# Mutating a nanobody against a mycobacterial heme-binding protein

The target, a heme-binding protein from Mycobacterium: MIPSCAACLILAPSAVAAPDPCSASGVAATASGVLNSASGYLDGHPDVNNVLTSAVNQSPAEAKSSVRGYFLSHVGEALELKGIAQPLLDLKGRCNSSVSPDQLAALFDALSAN

The starting nanobody (VHH): QVQLQESGGGLVQAGGSLRLSCAASGRTFGIDAMGWYRQAPGKERELVATIIPDLEPMYADSVRGRFTIARDNAKNTVYLQMNSLNPEDTAVYYCNAIQYDYSLKRYVHYWGQGTQVTVSS

In silico complex, binder last:
Amino acid sequence: MIPSCAACLILAPSAVAAPDPCSASGVAATASGVLNSASGYLDGHPDVNNVLTSAVNQSPAEAKSSVRGYFLSHVGEALELKGIAQPLLDLKGRCNSSVSPDQLAALFDALSAN
Amino acid sequence: QVQLQESGGGLVQAGGSLRLSCAASGRTFGIDAMGWYRQAPGKERELVATIIPDLEPMYADSVRGRFTIARDNAKNTVYLQMNSLNPEDTAVYYCNAIQYDYSLKRYVHYWGQGTQVTVSS
């Protein structure tokens, strides 16, 4: 006499493959995380936030000068911002020949040109 | 835990060139930034140039266009090529390395002993 436990069958969900990190969607997902972390960092560092905000409204030459001048005396904050961006920099190394943040920006520029 | 050894300083005439080298040894894995500072007599130590991997090198305005920093990651060595030297460049030049210390949860600075650069007119 064999006990039956048909109601005990547990259907395992199909494994969902992780997105390819080198694809457009993978790069965009990484960029989203980096931008979110950068926003939180800038909220906590008003001096950095102010320099970058002012730079948006400056000519390219003035913006470069202001940002460079600030970070020359604040190398630690430059390192912290690099650390926040590191996942995107790592993708560039891992993905060698795949979609890059530069390529995504170029695509969006091309799409918006119309 | 990181030792820095500078070399390449000396006496040079105005308009001349020098190349400084700084080799890092010890626990060099994960050095995040390397650079050069200088201190003239009676002045505060100032940044001359720094290089962070994957970022454009940063230079003090007084040396931009004349000095070039480069890093050899395989040798953990940073170089400063100094061209068009003038007497105002006379100083002790210090190598600097910055590494994140996971035990202390902060960036730690390491310094060399310094190398004298003297530019005569």

The site was a helical surface of the target, with hydrophobic F71, L72, V75, L79 and L89, small G76, polar Q86, basic R68 and K82, and acidic E80 and D90. Numbering runs sequentially along each chain rather than following an antibody scheme.

All structures, and all verdicts on whether binding rose, fell or held, were computed rather than measured. Each design was built on the running best, initially the starting nanobody, which could not be placed reliably on the target.

## 1. M58L

M58L was predicted to have essentially no effect on binding. Leucine kept this CDR2 position hydrophobic while making it branched and less flexible. Neither version had a dependable pose, so methionine stayed without any contacts to compare.

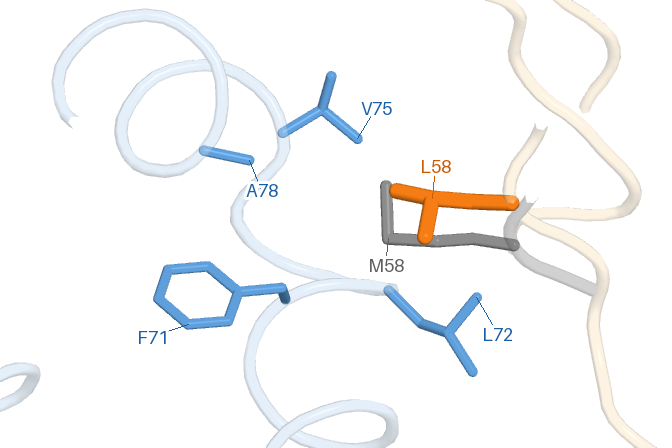
M58L with target F71, L72, V75 and A78, showing the old side chain in gray, the new in orange and target residues in blue. Here and below, any dashes link polar atoms that lie close in one sampled model; the text goes by what most predictions agree on, which may be fewer bonds.

## 2. D32I and D54K

The D32I and D54K pair seemed to hurt predicted binding. One mutation made an acidic CDR1 position hydrophobic, and the other reversed a charge in CDR2. Their effects could not be separated, and the binder's placement remained uncertain.

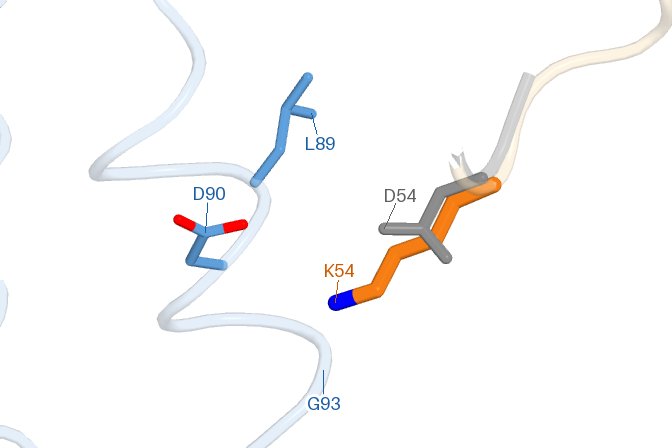
D54K with target L89, D90 and G93, with the old binder laid onto the new pose.

## 3. A33V

With A33V, the modelled association deteriorated. Valine added branched bulk in CDR1, perhaps more than the position could accommodate, but no trustworthy complex was available to confirm that.

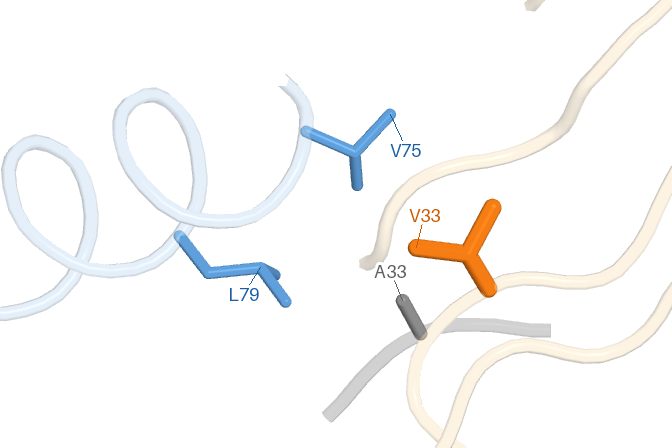
A33V with target V75 and L79.

## 4. P53T and L104R

In the model, P53T with L104R left the binder about as sticky as before. CDR2 lost a rigid proline and CDR3 traded a hydrophobic side chain for a positive one. The pose stayed unresolved, and neither mutation was kept.

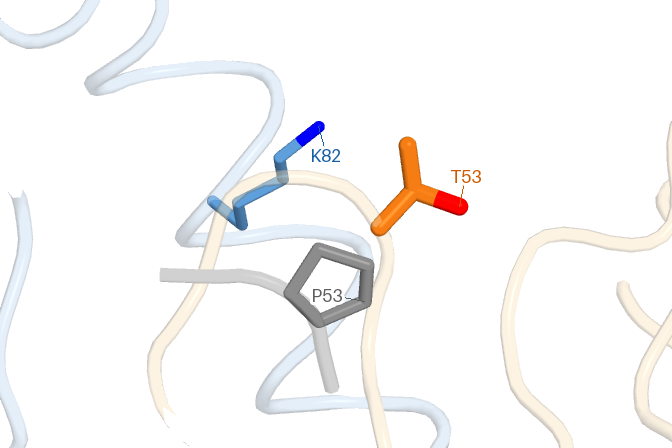
P53T with target K82.

## 5. A33V and I52Q

A33V with I52Q was computed to be unfavorable. Glutamine put a polar amide in place of a hydrophobic CDR2 side chain. Since A33V had already done poorly alone and the contacts were unreliable, this design said little about I52Q itself.

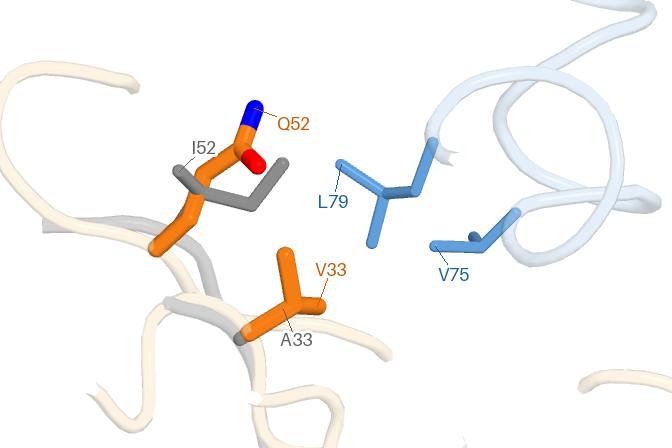
I52Q and A33V with target V75 and L79, with the old binder superimposed on the new pose.

## 6. I52Y

The I52Y mutation seemed to hurt modelled binding. Replacing a compact aliphatic side chain with a large phenol may have suited CDR2 poorly, although the docking was too uncertain to show why.

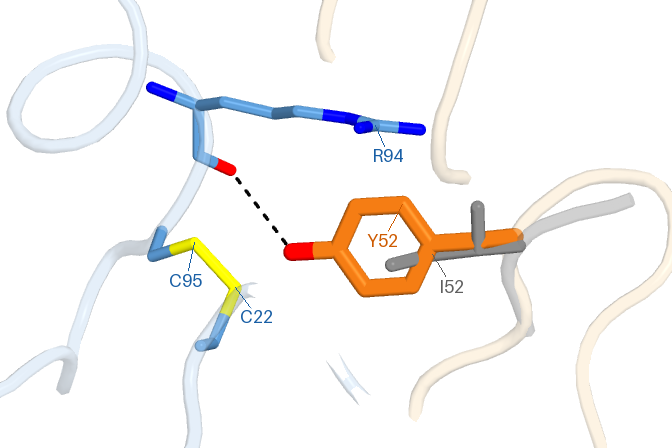
I52Y with target C22, R94 and C95, with the old binder laid onto the new pose.

## 7. P53I

With P53I, the predicted association held about level. Exchanging the CDR2 proline ring for a bulkier hydrophobic side chain produced no convincing binding mode, and the starting nanobody remained the running best.

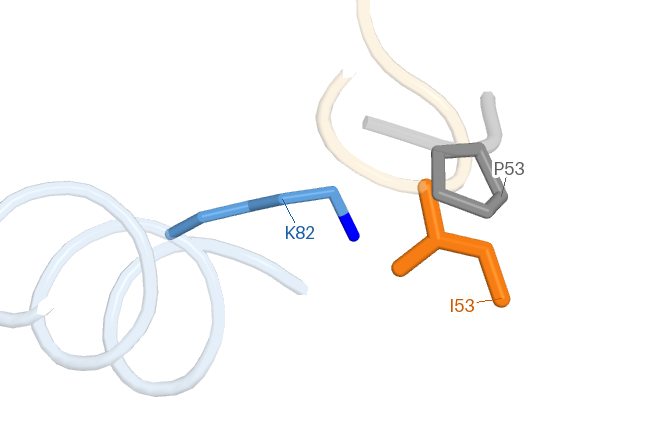
P53I with target K82, with the old binder superimposed on the new pose.

## 8. Y107W

Y107W made the binder less sticky in the prediction. This CDR3 position stayed aromatic but gained a larger ring system and lost its hydroxyl. Without a settled pose, the loss could not be traced to any contact.

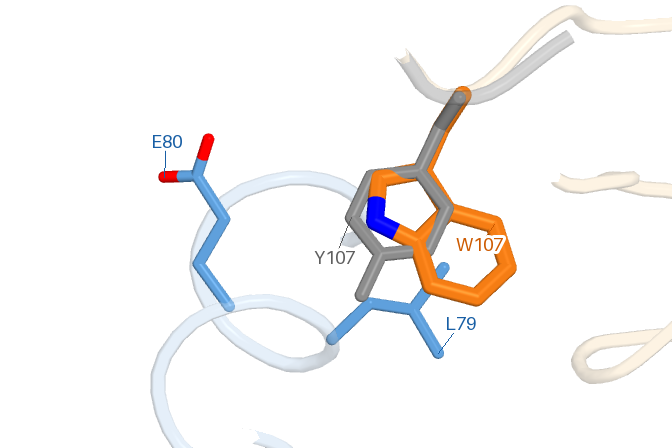
Y107W with target L79 and E80.

## 9. P53T

P53T alone had no appreciable computed effect, and the placement was still doubtful. Together with P53I, this suggested that the starting CDR2 tolerated losing its proline but gained nothing from it.

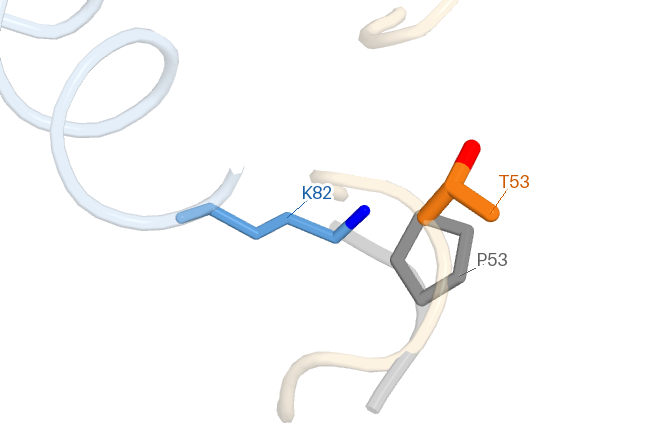
P53T beside target K82.

## 10. H109W

The H109W mutation seemed to help predicted binding greatly, and this design became the running best. With histidine at this CDR3 position the binder had lacked a credible pose, whereas with tryptophan it had one.

Yet W109 only grazed target V75 and G76. An indole is a reasonable neighbor for such a nonpolar patch, but so little contact did not explain so large a gain. Tryptophan may instead have influenced how CDR3 sat against the rest of the nanobody.

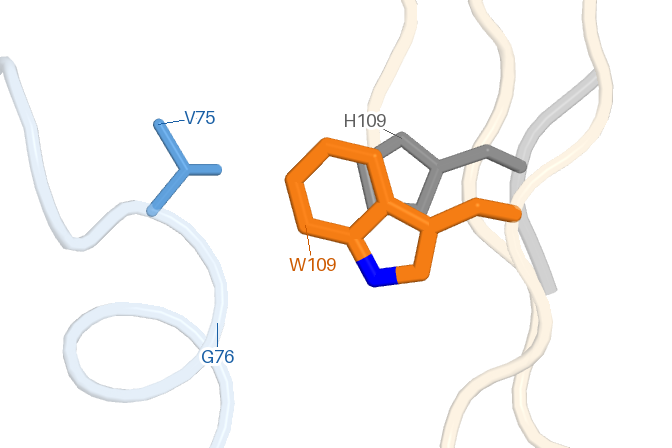
H109W with target V75 and G76.

## 11. Y59V

With Y59V, the modelled association improved, and the mutation was carried forward. Tyrosine and valine at this CDR2 position both just brushed target L72, so the contacts offered no explanation. Shedding the large ring might have let neighboring residues settle better.

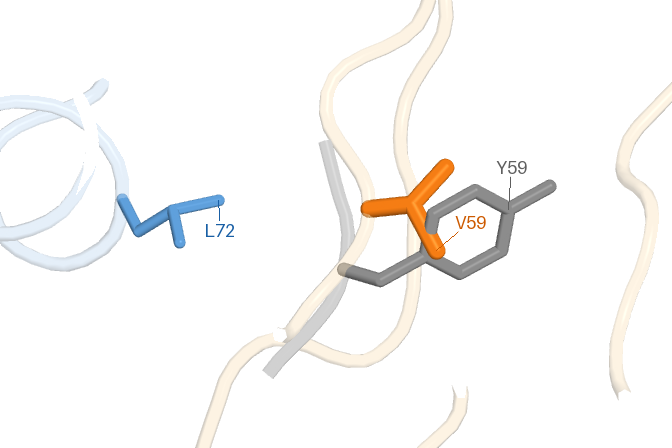
Y59V with target L72.

## 12. D54E and Y107F

In the model, D54E with Y107F made the binder stickier, and both joined the running best. In CDR2, D54 had rested against target K82 and formed a salt bridge with it. E54, longer by a methylene, kept those interactions and added a hydrogen bond to target Q86, though it also came near the like charge of target D90.

In CDR3, F107 lay against target L79 and E80 just as Y107 had, suggesting that the hydroxyl was dispensable. The new hydrogen bond was a plausible source of the gain, but neither mutation was tested alone.

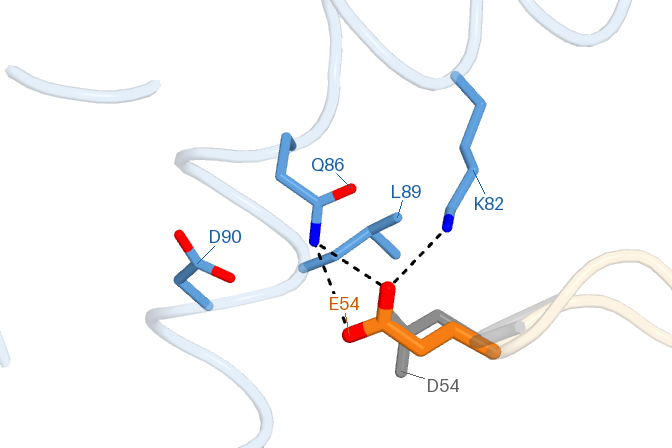
D54E with target K82, Q86, L89 and D90.

## 13. V59S and I98L

V59S with I98L was predicted to be strongly unfavorable. Locally, little changed: S59 in CDR2 kept the backbone hydrogen bond that V59 made to target R68, and L98 in CDR3 still leaned on target L79.

The differences lay elsewhere. Binder M58 lost its packing against target V75, and binder D61 lost its salt bridge to target R68. Binder D32 gained a salt bridge to target K82 and binder E54 reached target L89, apparently without compensating. The pair seemed to have shifted the interface, and either mutation could have been responsible.

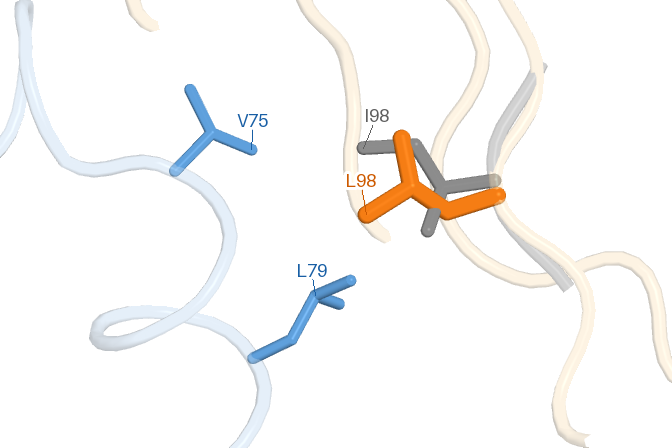
I98L with target V75 and L79.

## 14. I52F

The I52F mutation seemed to hurt computed binding. I52 had nestled against target L79 and K82, and phenylalanine kept both while also reaching V75. Binder L55 and W109 gained packing against target L89 and V75, respectively.

However, binder E54 no longer packed against target K82, nor binder M58 against target V75. The larger ring probably made its new contact at its neighbors' expense.

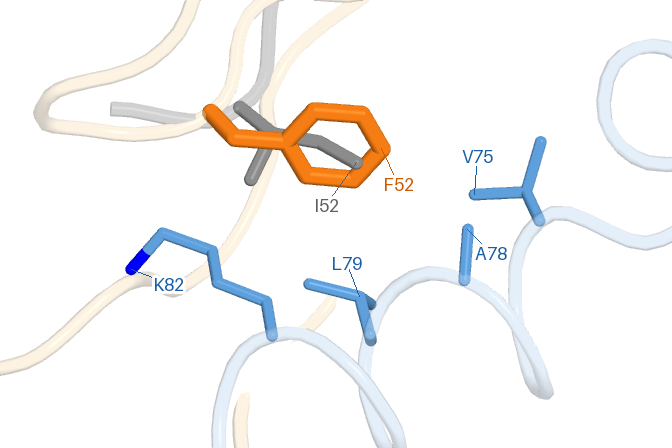
I52F with target V75, A78, L79 and K82.

## 15. I52G and F107P

With I52G and F107P, the predicted association deteriorated sharply, and the binder could no longer be placed reliably. I52 had covered target L79 and K82, while F107 had covered target L79 and E80. Glycine removed one side chain entirely, and proline replaced the aromatic ring while constraining the CDR3 backbone. Losing cover over L79 from both loops was a likely cause, though altered loop shapes could also have contributed.

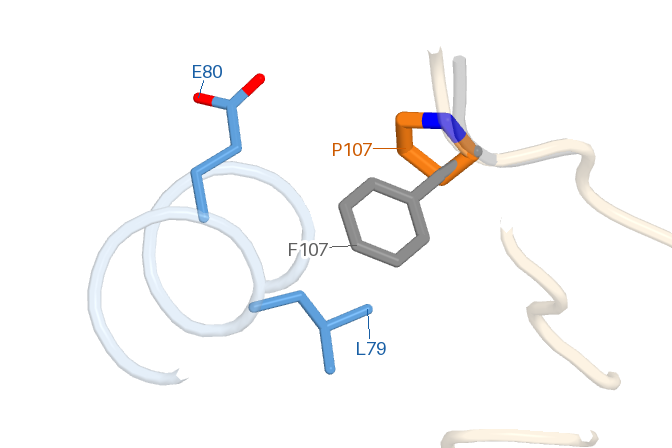
F107P with target L79 and E80, with the variant laid onto the earlier design's pose.

## 16. I52L and V59Q

I52L with V59Q left the binder less sticky in the model. Q59 preserved the backbone hydrogen bond to target R68. L52 still met target L79 but lost isoleucine's contact with K82. As with I52F, binder E54 lost its packing against target K82, and binder M58 against target V75. That repetition hinted that isoleucine's shape mattered, although V59Q could not be excluded.

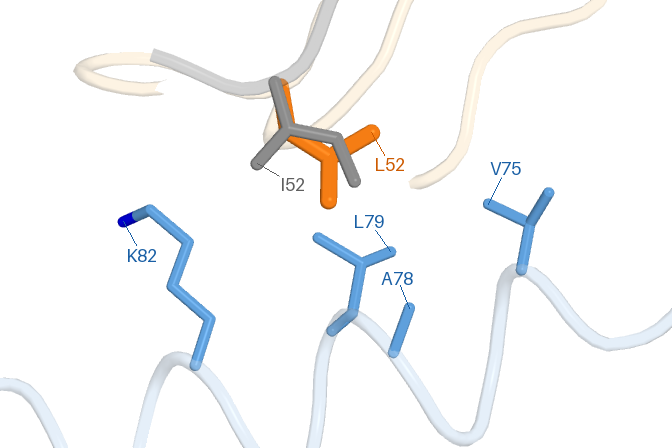
I52L with target V75, A78, L79 and K82.

## 17. E54S

E54S was computed to be unfavorable. The short, neutral serine scarcely reached target K82, giving up the packing and salt bridge there along with the hydrogen bond to target Q86. It also removed the like-charge pairing with target D90, but that relief apparently counted for less than the lost interactions.

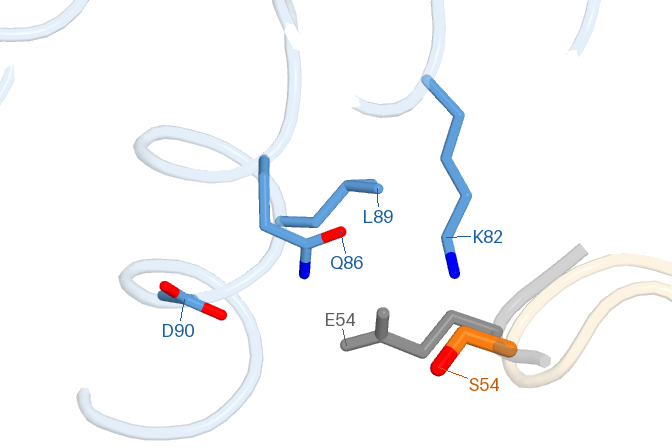
E54S with target K82, Q86, L89 and D90.

## The best design and what the target wants

Design 12 was the best overall, carrying D54E, Y59V, Y107F and H109W. Its predicted binding was far better than that of the starting nanobody, although confidence in its interface was only moderate.

Its sequence: QVQLQESGGGLVQAGGSLRLSCAASGRTFGIDAMGWYRQAPGKERELVATIIPELEPMVADSVRGRFTIARDNAKNTVYLQMNSLNPEDTAVYYCNAIQYDYSLKRFVWYWGQGTQVTVSS

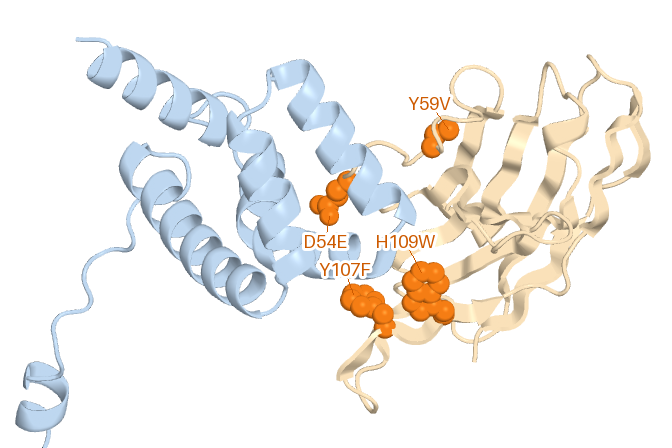
The whole final complex, with the target in pale blue, the binder in pale orange and side chains that differ from the start as orange spheres.

The predictions favored a hydrophobic center. Binder A33, I52, I98 and F107 gathered around target L79, binder M58 covered target F71, L72 and V75, and framework L47 also met L72. Isoleucine looked best at binder position 52, where aromatic replacements did worse alone and glutamine, glycine and leucine did worse in combinations.

Complementary charges flanked that center. Binder position 54 favored an acidic side chain, with glutamate reaching both target K82 and Q86. Binder L55 also packed against K82, and P53 made a backbone hydrogen bond to it. At the other end, target R68 formed a salt bridge with framework D61 and a backbone hydrogen bond with binder V59, despite the like charge of binder R64 resting against it. Valine at 59 and especially tryptophan at 109 were favored for reasons their contacts did not reveal.

For a new binder, the predictions favor keeping W109, V59, the acidic partners for target R68 and K82, and close-fitting nonpolar side chains around target L79. They argue against extra bulk at binder position 33 or 52, a short neutral residue at 54, stripping the packing from 52 and 107 together, and combining V59S with I98L.